Researcher: The target is a TusA-related sulfurtransferase from Eubacteriales: MIQRRMTLDHPIGLHDVRKVVERIKNIGEGEELVIQMSSQDSFRAEGIFSVLDKKDYQWTAKGGHDGNDYYIVARKR

The starting nanobody, numbered sequentially along the chain, is: QVQLVESGGGLVQPGGSLRLSCAASGFISSIKTVAWFRQAPGKEREGVSWLVLELGSTTYVDSVKDRFTISRHNANNTVYLQMNMLKPEDTAIYYCAASKYLTNSRPEEPYNYWGQGTQVTVSS

Predicted complex (target, then binder):
């Protein structure tokens, strides 16, 4: 499993959803994308879940071990 | 801390219906996602359906889309899988799983709690 990473700067918005759309075009079989953001933005993540679902990606959202970061781990289904 | 108990499995003819139940007890306030998985003989456990509780969103694998419906009944802490138009290929042990994360991922990683499984057999 190959991990690809991206970080979204606080505050996240529609431009970040577009970044995710472009980035996932390069994520294929045997790869996963780790999307890191501020935990303060976790309530704004629904747009990201929506584009992952539309592109048939599975995902898990997790808080970081120190409570400052929020992660979405995505993989092609 | 959380116990899941599946029920409702059985033997059914092709084209028939079953409703599976997943009753949750214990520290259920920690649960963010409930999912159904299945495992046919000689195959790996595969995802079937997911319910992300806070969002109310549902996900289905393509092979069951439009035939299966995941739902929840808040009063009794039970998640259901309504299975319609059943096919022999649906024959499997069905497992309920729960995660403390928002997820629609495969079985290996985010699922903290699993039920014992309930057998569904579809044959003429």

Modeller: Every structure and binding effect discussed here is computed, and none is measured.

Researcher: What happens when the binder's lysine 32, in CDR1, is changed to alanine?

Modeller: Predicted affinity is lower, so the starting design stays as the template. Neither Lys32 nor Ala32 keeps a lasting contact with the target, and the binder's Arg106 even gains a backbone hydrogen bond to the target's Gln58. The contacts don't explain the drop.

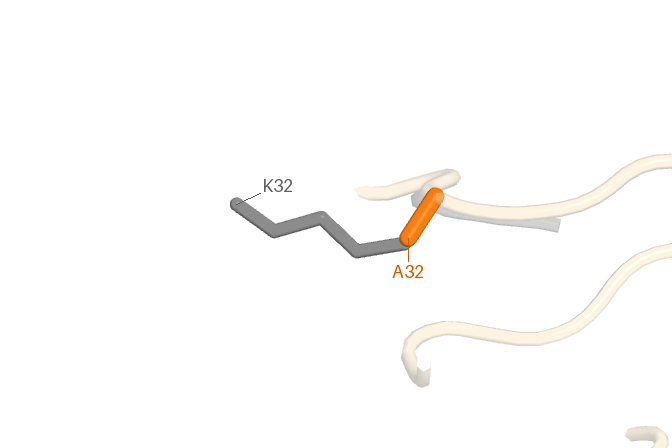
Lysine 32 to alanine, with the old side chain gray and the new one orange; target residues are blue in the close-ups, but none is near enough to appear here. These views use one predicted model apiece and draw its polar contacts as dashes; the text goes by what most predictions agree on, which may be fewer bonds.

Researcher: How about leucine 55 to asparagine in CDR2, together with proline 110 to glycine in CDR3?

Modeller: That design ranks far lower, and neither mutation is kept. In the template, Leu55 lies against Glu46 and Phe49 on a target helix, while Pro110 rests on Thr60 in a target strand. The variant can't be placed reliably on the target. Asparagine is a polar substitute for a leucine that covers an aromatic ring, and glycine may loosen the loop, but either mutation or both could be responsible.

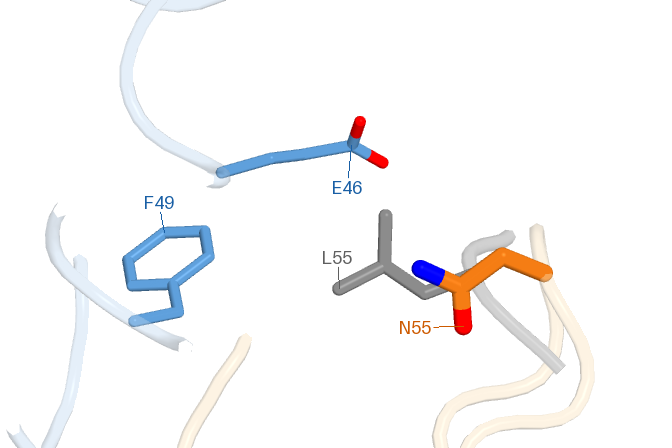
Leucine 55 to asparagine, overlaid on the template's pose, with the target's Glu46 and Phe49.

Researcher: And leucine 53 to isoleucine in CDR2, together with proline 110 to valine?

Modeller: This pair ranks higher and becomes the template. The binder's position 53 has no persistent target contact with either side chain, and Val110 only grazes the target's Thr60, where proline sat more firmly. Elsewhere, the binder's Arg106 gains a backbone hydrogen bond to the target's Gln58 and is no longer close to the target's Arg75, another positive charge. A subtle repositioning of CDR3 may be what helps, though the credit can't be assigned to either mutation.

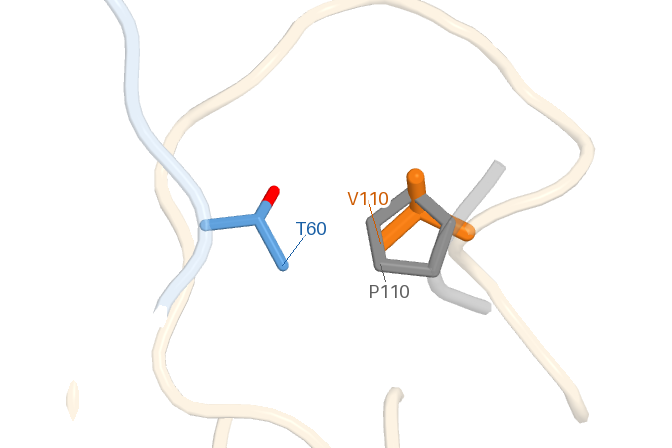
Proline 110 to valine, with the target's Thr60.

Researcher: What does proline 107 to asparagine do in CDR3?

Modeller: It gives a higher predicted affinity, and Asn107 is carried forward. Both residues only brush the target's Gln58. The visible change is at the binder's Ser105, which switches its hydrogen bond from the target's Thr60 to Gln58. Proline restricts the backbone, so replacing it plausibly lets the loop settle more comfortably along the target strand.

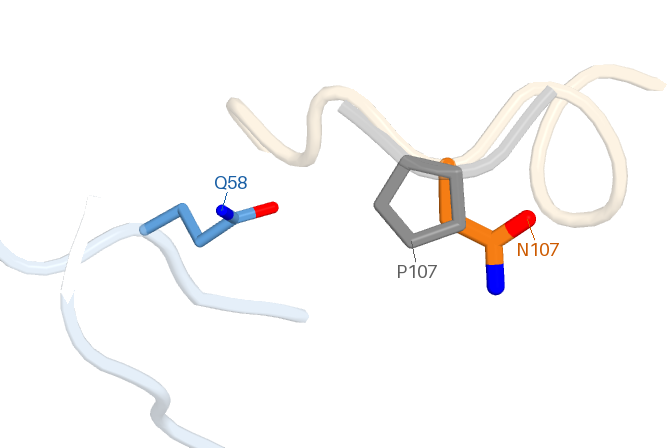
Proline 107 to asparagine, with the target's Gln58.

Researcher: What about serine 105 to histidine, in the same loop?

Modeller: Predicted affinity is much lower, and the serine stays. His105 still hydrogen bonds to the target's Gln58 and also leans its ring against that residue, so the contacts alone don't account for the loss. One possibility is that a bulky ring is awkward where the loop runs so close to the target. More contact need not mean a better fit.

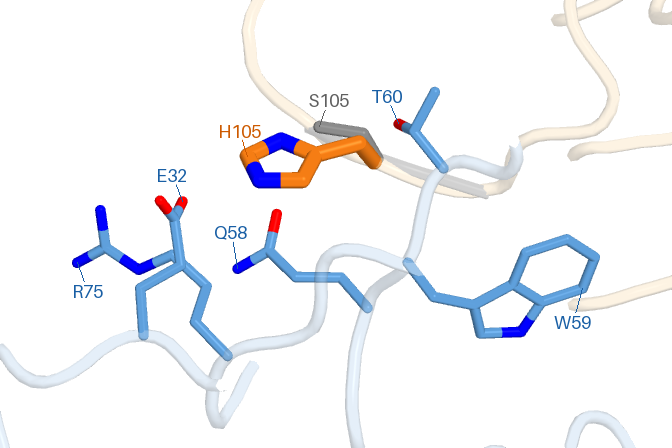
Serine 105 to histidine, with the target's Gln58, Trp59, Thr60 and nearby residues.

Researcher: How does asparagine 104 to tyrosine fare, also in CDR3?

Modeller: It ranks far below the template and is dropped. Asn104 hydrogen bonds to Asp53 on the target helix and nestles against the target's Trp59, bonding to that residue's backbone through both its own backbone and its side chain. With tyrosine, no dependable binding arrangement emerges. A large aromatic ring probably can't reproduce the geometry of a short amide that both donates and accepts hydrogen bonds.

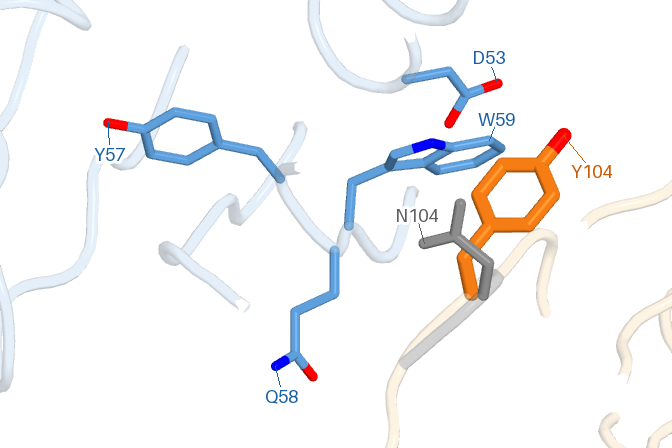
Asparagine 104 to tyrosine, overlaid on the template's pose, with the target's Asp53, Tyr57, Gln58 and Trp59.

Researcher: And asparagine 104 to glutamine?

Modeller: Here too the predicted affinity is far lower, so Asn104 remains. Gln104 keeps the hydrogen bond to the target's Asp53 and the backbone pairing with Trp59, and it reaches Arg77 and lies against Gln58 as well. But its side chain now bonds to the backbone of Tyr57 instead of Trp59, and the binder's Leu102 loses its contact with the target's Phe49. The amide is the same, which suggests that the extra carbon pushes it out of position and disturbs the neighbouring fit.

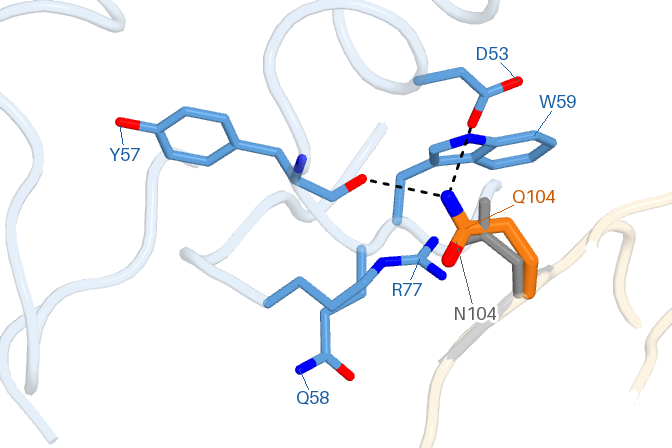
Asparagine 104 to glutamine, with the target's Asp53, Tyr57, Gln58, Trp59 and Arg77.

Researcher: What comes of tyrosine 101 to lysine in CDR3?

Modeller: The design ranks about level with the template, which keeps Tyr101. Lysine lies along the target's Thr60 and Lys62 just as tyrosine does, and the binder's Leu55 picks up a contact with the target's Trp59. Lysine's long hydrocarbon stem can probably stand in for the ring, so an aromatic residue doesn't seem essential here.

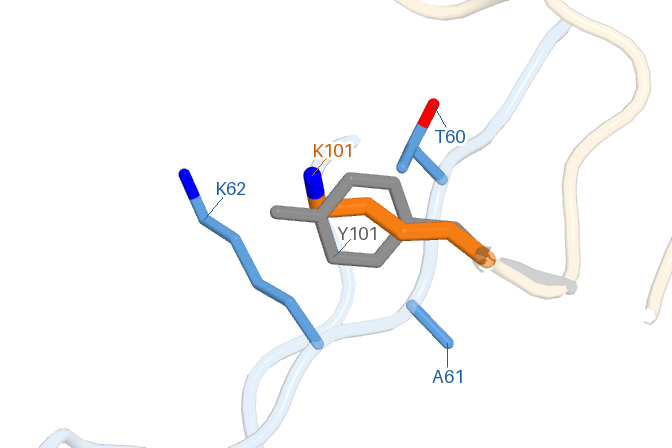
Tyrosine 101 to lysine, with the target's Thr60, Ala61 and Lys62.

Researcher: What if the mutation is serine 105 to glutamine?

Modeller: Predicted affinity ends up much lower, and the template is unchanged. Serine's hydrogen bond to the target's Gln58 is gone; Gln105 bonds to Thr60 instead and presses against Gln58 and Trp59. Histidine retained the Gln58 bond and also fared poorly, so losing that bond can't be the common cause. The simpler inference is that this position needs a small side chain.

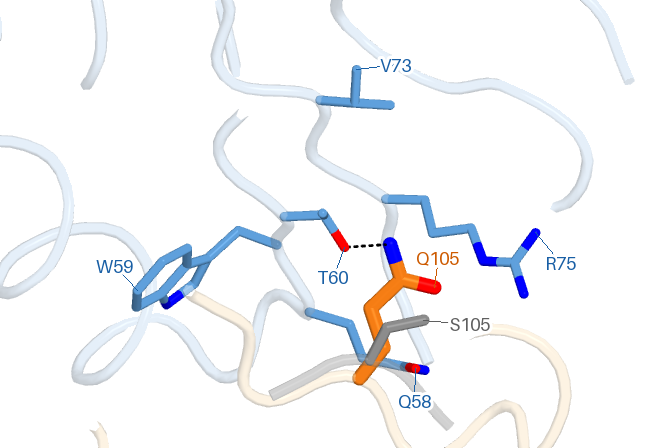
Serine 105 to glutamine, with the target's Gln58, Trp59, Thr60, Val73 and Arg75.

Researcher: How about threonine 103 to tyrosine in CDR3?

Modeller: This one ranks far lower and is set aside. Thr103 fits against the target's Thr60 and hydrogen bonds both to it and to the backbone of Trp59. The tyrosine variant has no trustworthy placement on the target. Although tyrosine also carries a hydroxyl, it holds it much farther from the backbone, probably too far to serve the same partners.

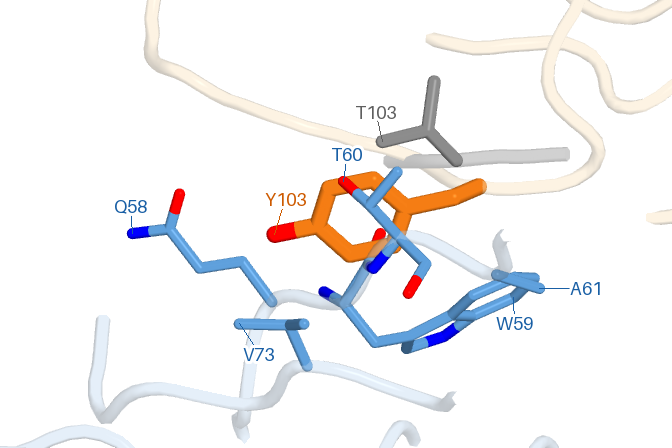
Threonine 103 to tyrosine, overlaid on the template's pose, with the target's Trp59, Thr60 and nearby residues.

Researcher: What is the effect of asparagine 107 to alanine?

Modeller: Predicted affinity is essentially unchanged, and the template retains Asn107. Asparagine skims the target's Gln58, while alanine skims Gln58 and Arg75. Since the amide is dispensable, the earlier gain at this position probably comes from removing proline rather than from anything specific to asparagine.

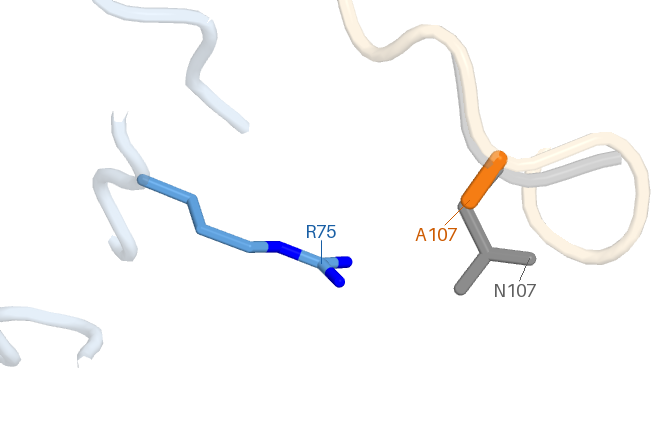
Asparagine 107 to alanine, with the target's Arg75.

Researcher: And arginine 106 to serine, in CDR3?

Modeller: With serine the design ranks higher, making it the new template. Arg106 lies against the target's Gln58 and Arg77, which puts two positive charges close together. Ser106 gives up those side-chain contacts but preserves the backbone hydrogen bond to Gln58. Relief of the repulsion is the likely benefit, even though the binder's framework residue Asp62 now sits near the target's similarly negative Asp56.

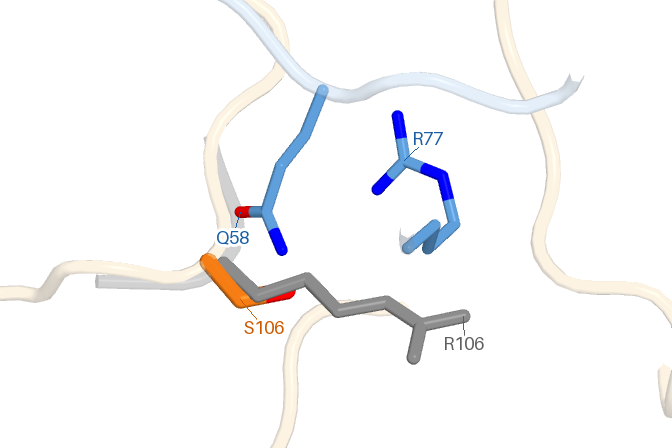
Arginine 106 to serine, with the target's Gln58 and Arg77.

Researcher: What does asparagine 104 to methionine give?

Modeller: A far lower predicted affinity, so it isn't adopted. In this template, Asn104 hydrogen bonds to the target's Asp53, Arg77 and the Trp59 backbone, and the methionine variant yields no convincing complex. Methionine is longer and has no amide to satisfy those polar groups. Taken with tyrosine and glutamine, this suggests that the site calls for asparagine's short reach as well as its polarity.

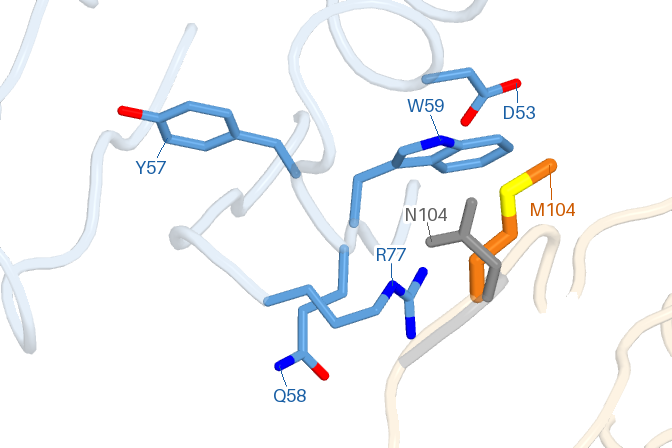
Asparagine 104 to methionine, overlaid on the template's pose, with the target's Asp53, Tyr57, Gln58, Trp59 and Arg77.

Researcher: What about tyrosine 101 to glutamate together with leucine 102 to valine, both in CDR3?

Modeller: The pair ranks much lower, and the template keeps its own residues. Glu101 still contacts the target's Thr60 but loses Lys62, despite their opposite charges. Val102 retains leucine's backbone hydrogen bond to the target's Ala61 and its contact with Trp59, but no longer reaches Phe49. The binder's Ser105 also loses its bond to the target's Gln58. Thinner coverage of the aromatic patch is a plausible cause, but the effects of the two mutations can't be separated.

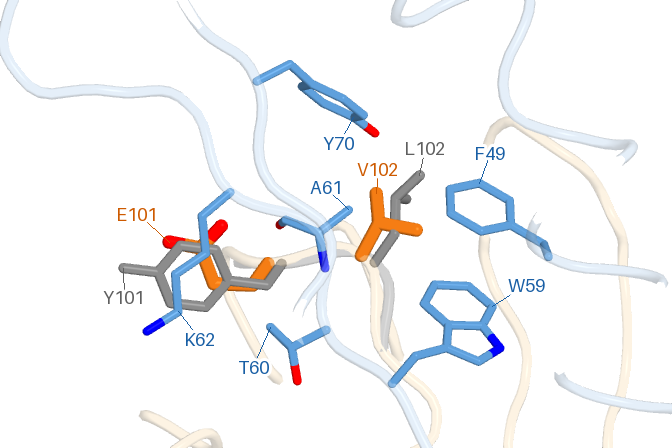
Tyrosine 101 to glutamate and leucine 102 to valine, with the target's Phe49, Trp59, Thr60, Ala61, Lys62 and Tyr70.

Researcher: How does tryptophan 50 to phenylalanine do in CDR2?

Modeller: It ranks about the same, and Trp50 stays. Tryptophan rests against Arg77 in a target loop, whereas the smaller phenylalanine only just reaches it. Aromatic rings can interact favorably with arginine, but weakening this contact appears to cost little.

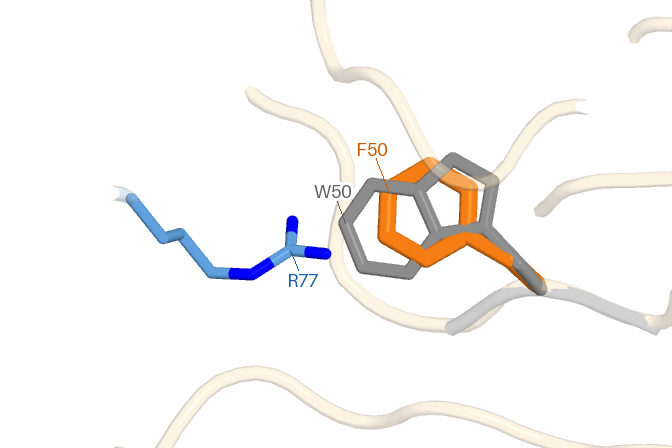
Tryptophan 50 to phenylalanine, with the target's Arg77.

Researcher: And threonine 103 to proline?

Modeller: Predicted affinity falls far below the template's, so Thr103 is retained. No reliable position on the target is found for the variant. Proline lacks the hydroxyl available for threonine's hydrogen bonds to the target's Thr60 and Trp59 backbone. Its ring may also distort the loop between the binder's Leu102 and Asn104, both of which pair with the target's backbone. As with tyrosine, a compact hydrogen-bonding side chain seems to be what is missing.

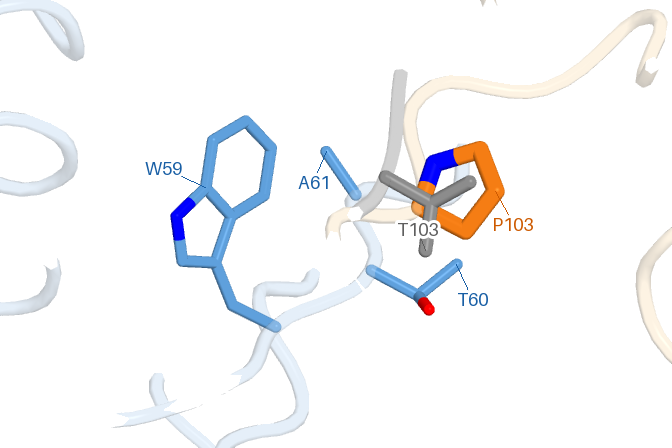
Threonine 103 to proline, overlaid on the template's pose, with the target's Trp59, Thr60 and Ala61.

Researcher: Which design is best overall?

Modeller: The template carrying leucine 53 to isoleucine, arginine 106 to serine, proline 107 to asparagine and proline 110 to valine. Its predicted affinity is far higher than the starting design's, and its interface is modelled with confidence.

Its sequence is: QVQLVESGGGLVQPGGSLRLSCAASGFISSIKTVAWFRQAPGKEREGVSWLVIELGSTTYVDSVKDRFTISRHNANNTVYLQMNMLKPEDTAIYYCAASKYLTNSSNEEVYNYWGQGTQVTVSS

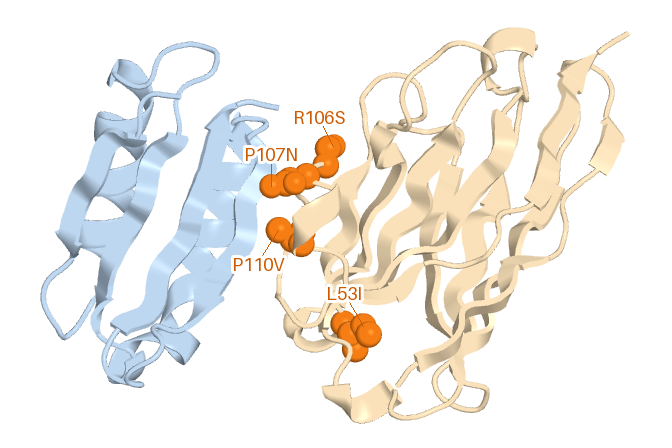
The final complex, with the target pale blue, the binder pale orange and the side chains that differ from the start as orange spheres.

Researcher: So what does this target want from a binder?

Modeller: The predictions favor a CDR3 that runs along the target strand from Gln58 to Lys62, with the binder's positions 102 and 104 pairing backbone to backbone with the target's Ala61 and Trp59. Short polar side chains suit the core: the binder's Thr103 against the target's Thr60, Asn104 among Asp53, Trp59 and Arg77, and Ser105 beside Gln58. The binder's Leu55 and Leu102 cover the target's Phe49 and look worth keeping, though each is changed only alongside another mutation.

There is more latitude at the binder's edges, where 101 accepts tyrosine or lysine, 50 tryptophan or phenylalanine, and 107 asparagine or alanine. The predictions argue against larger side chains at 103 through 105, proline at 103 or 107, and a positive charge at 106, next to the target's arginines.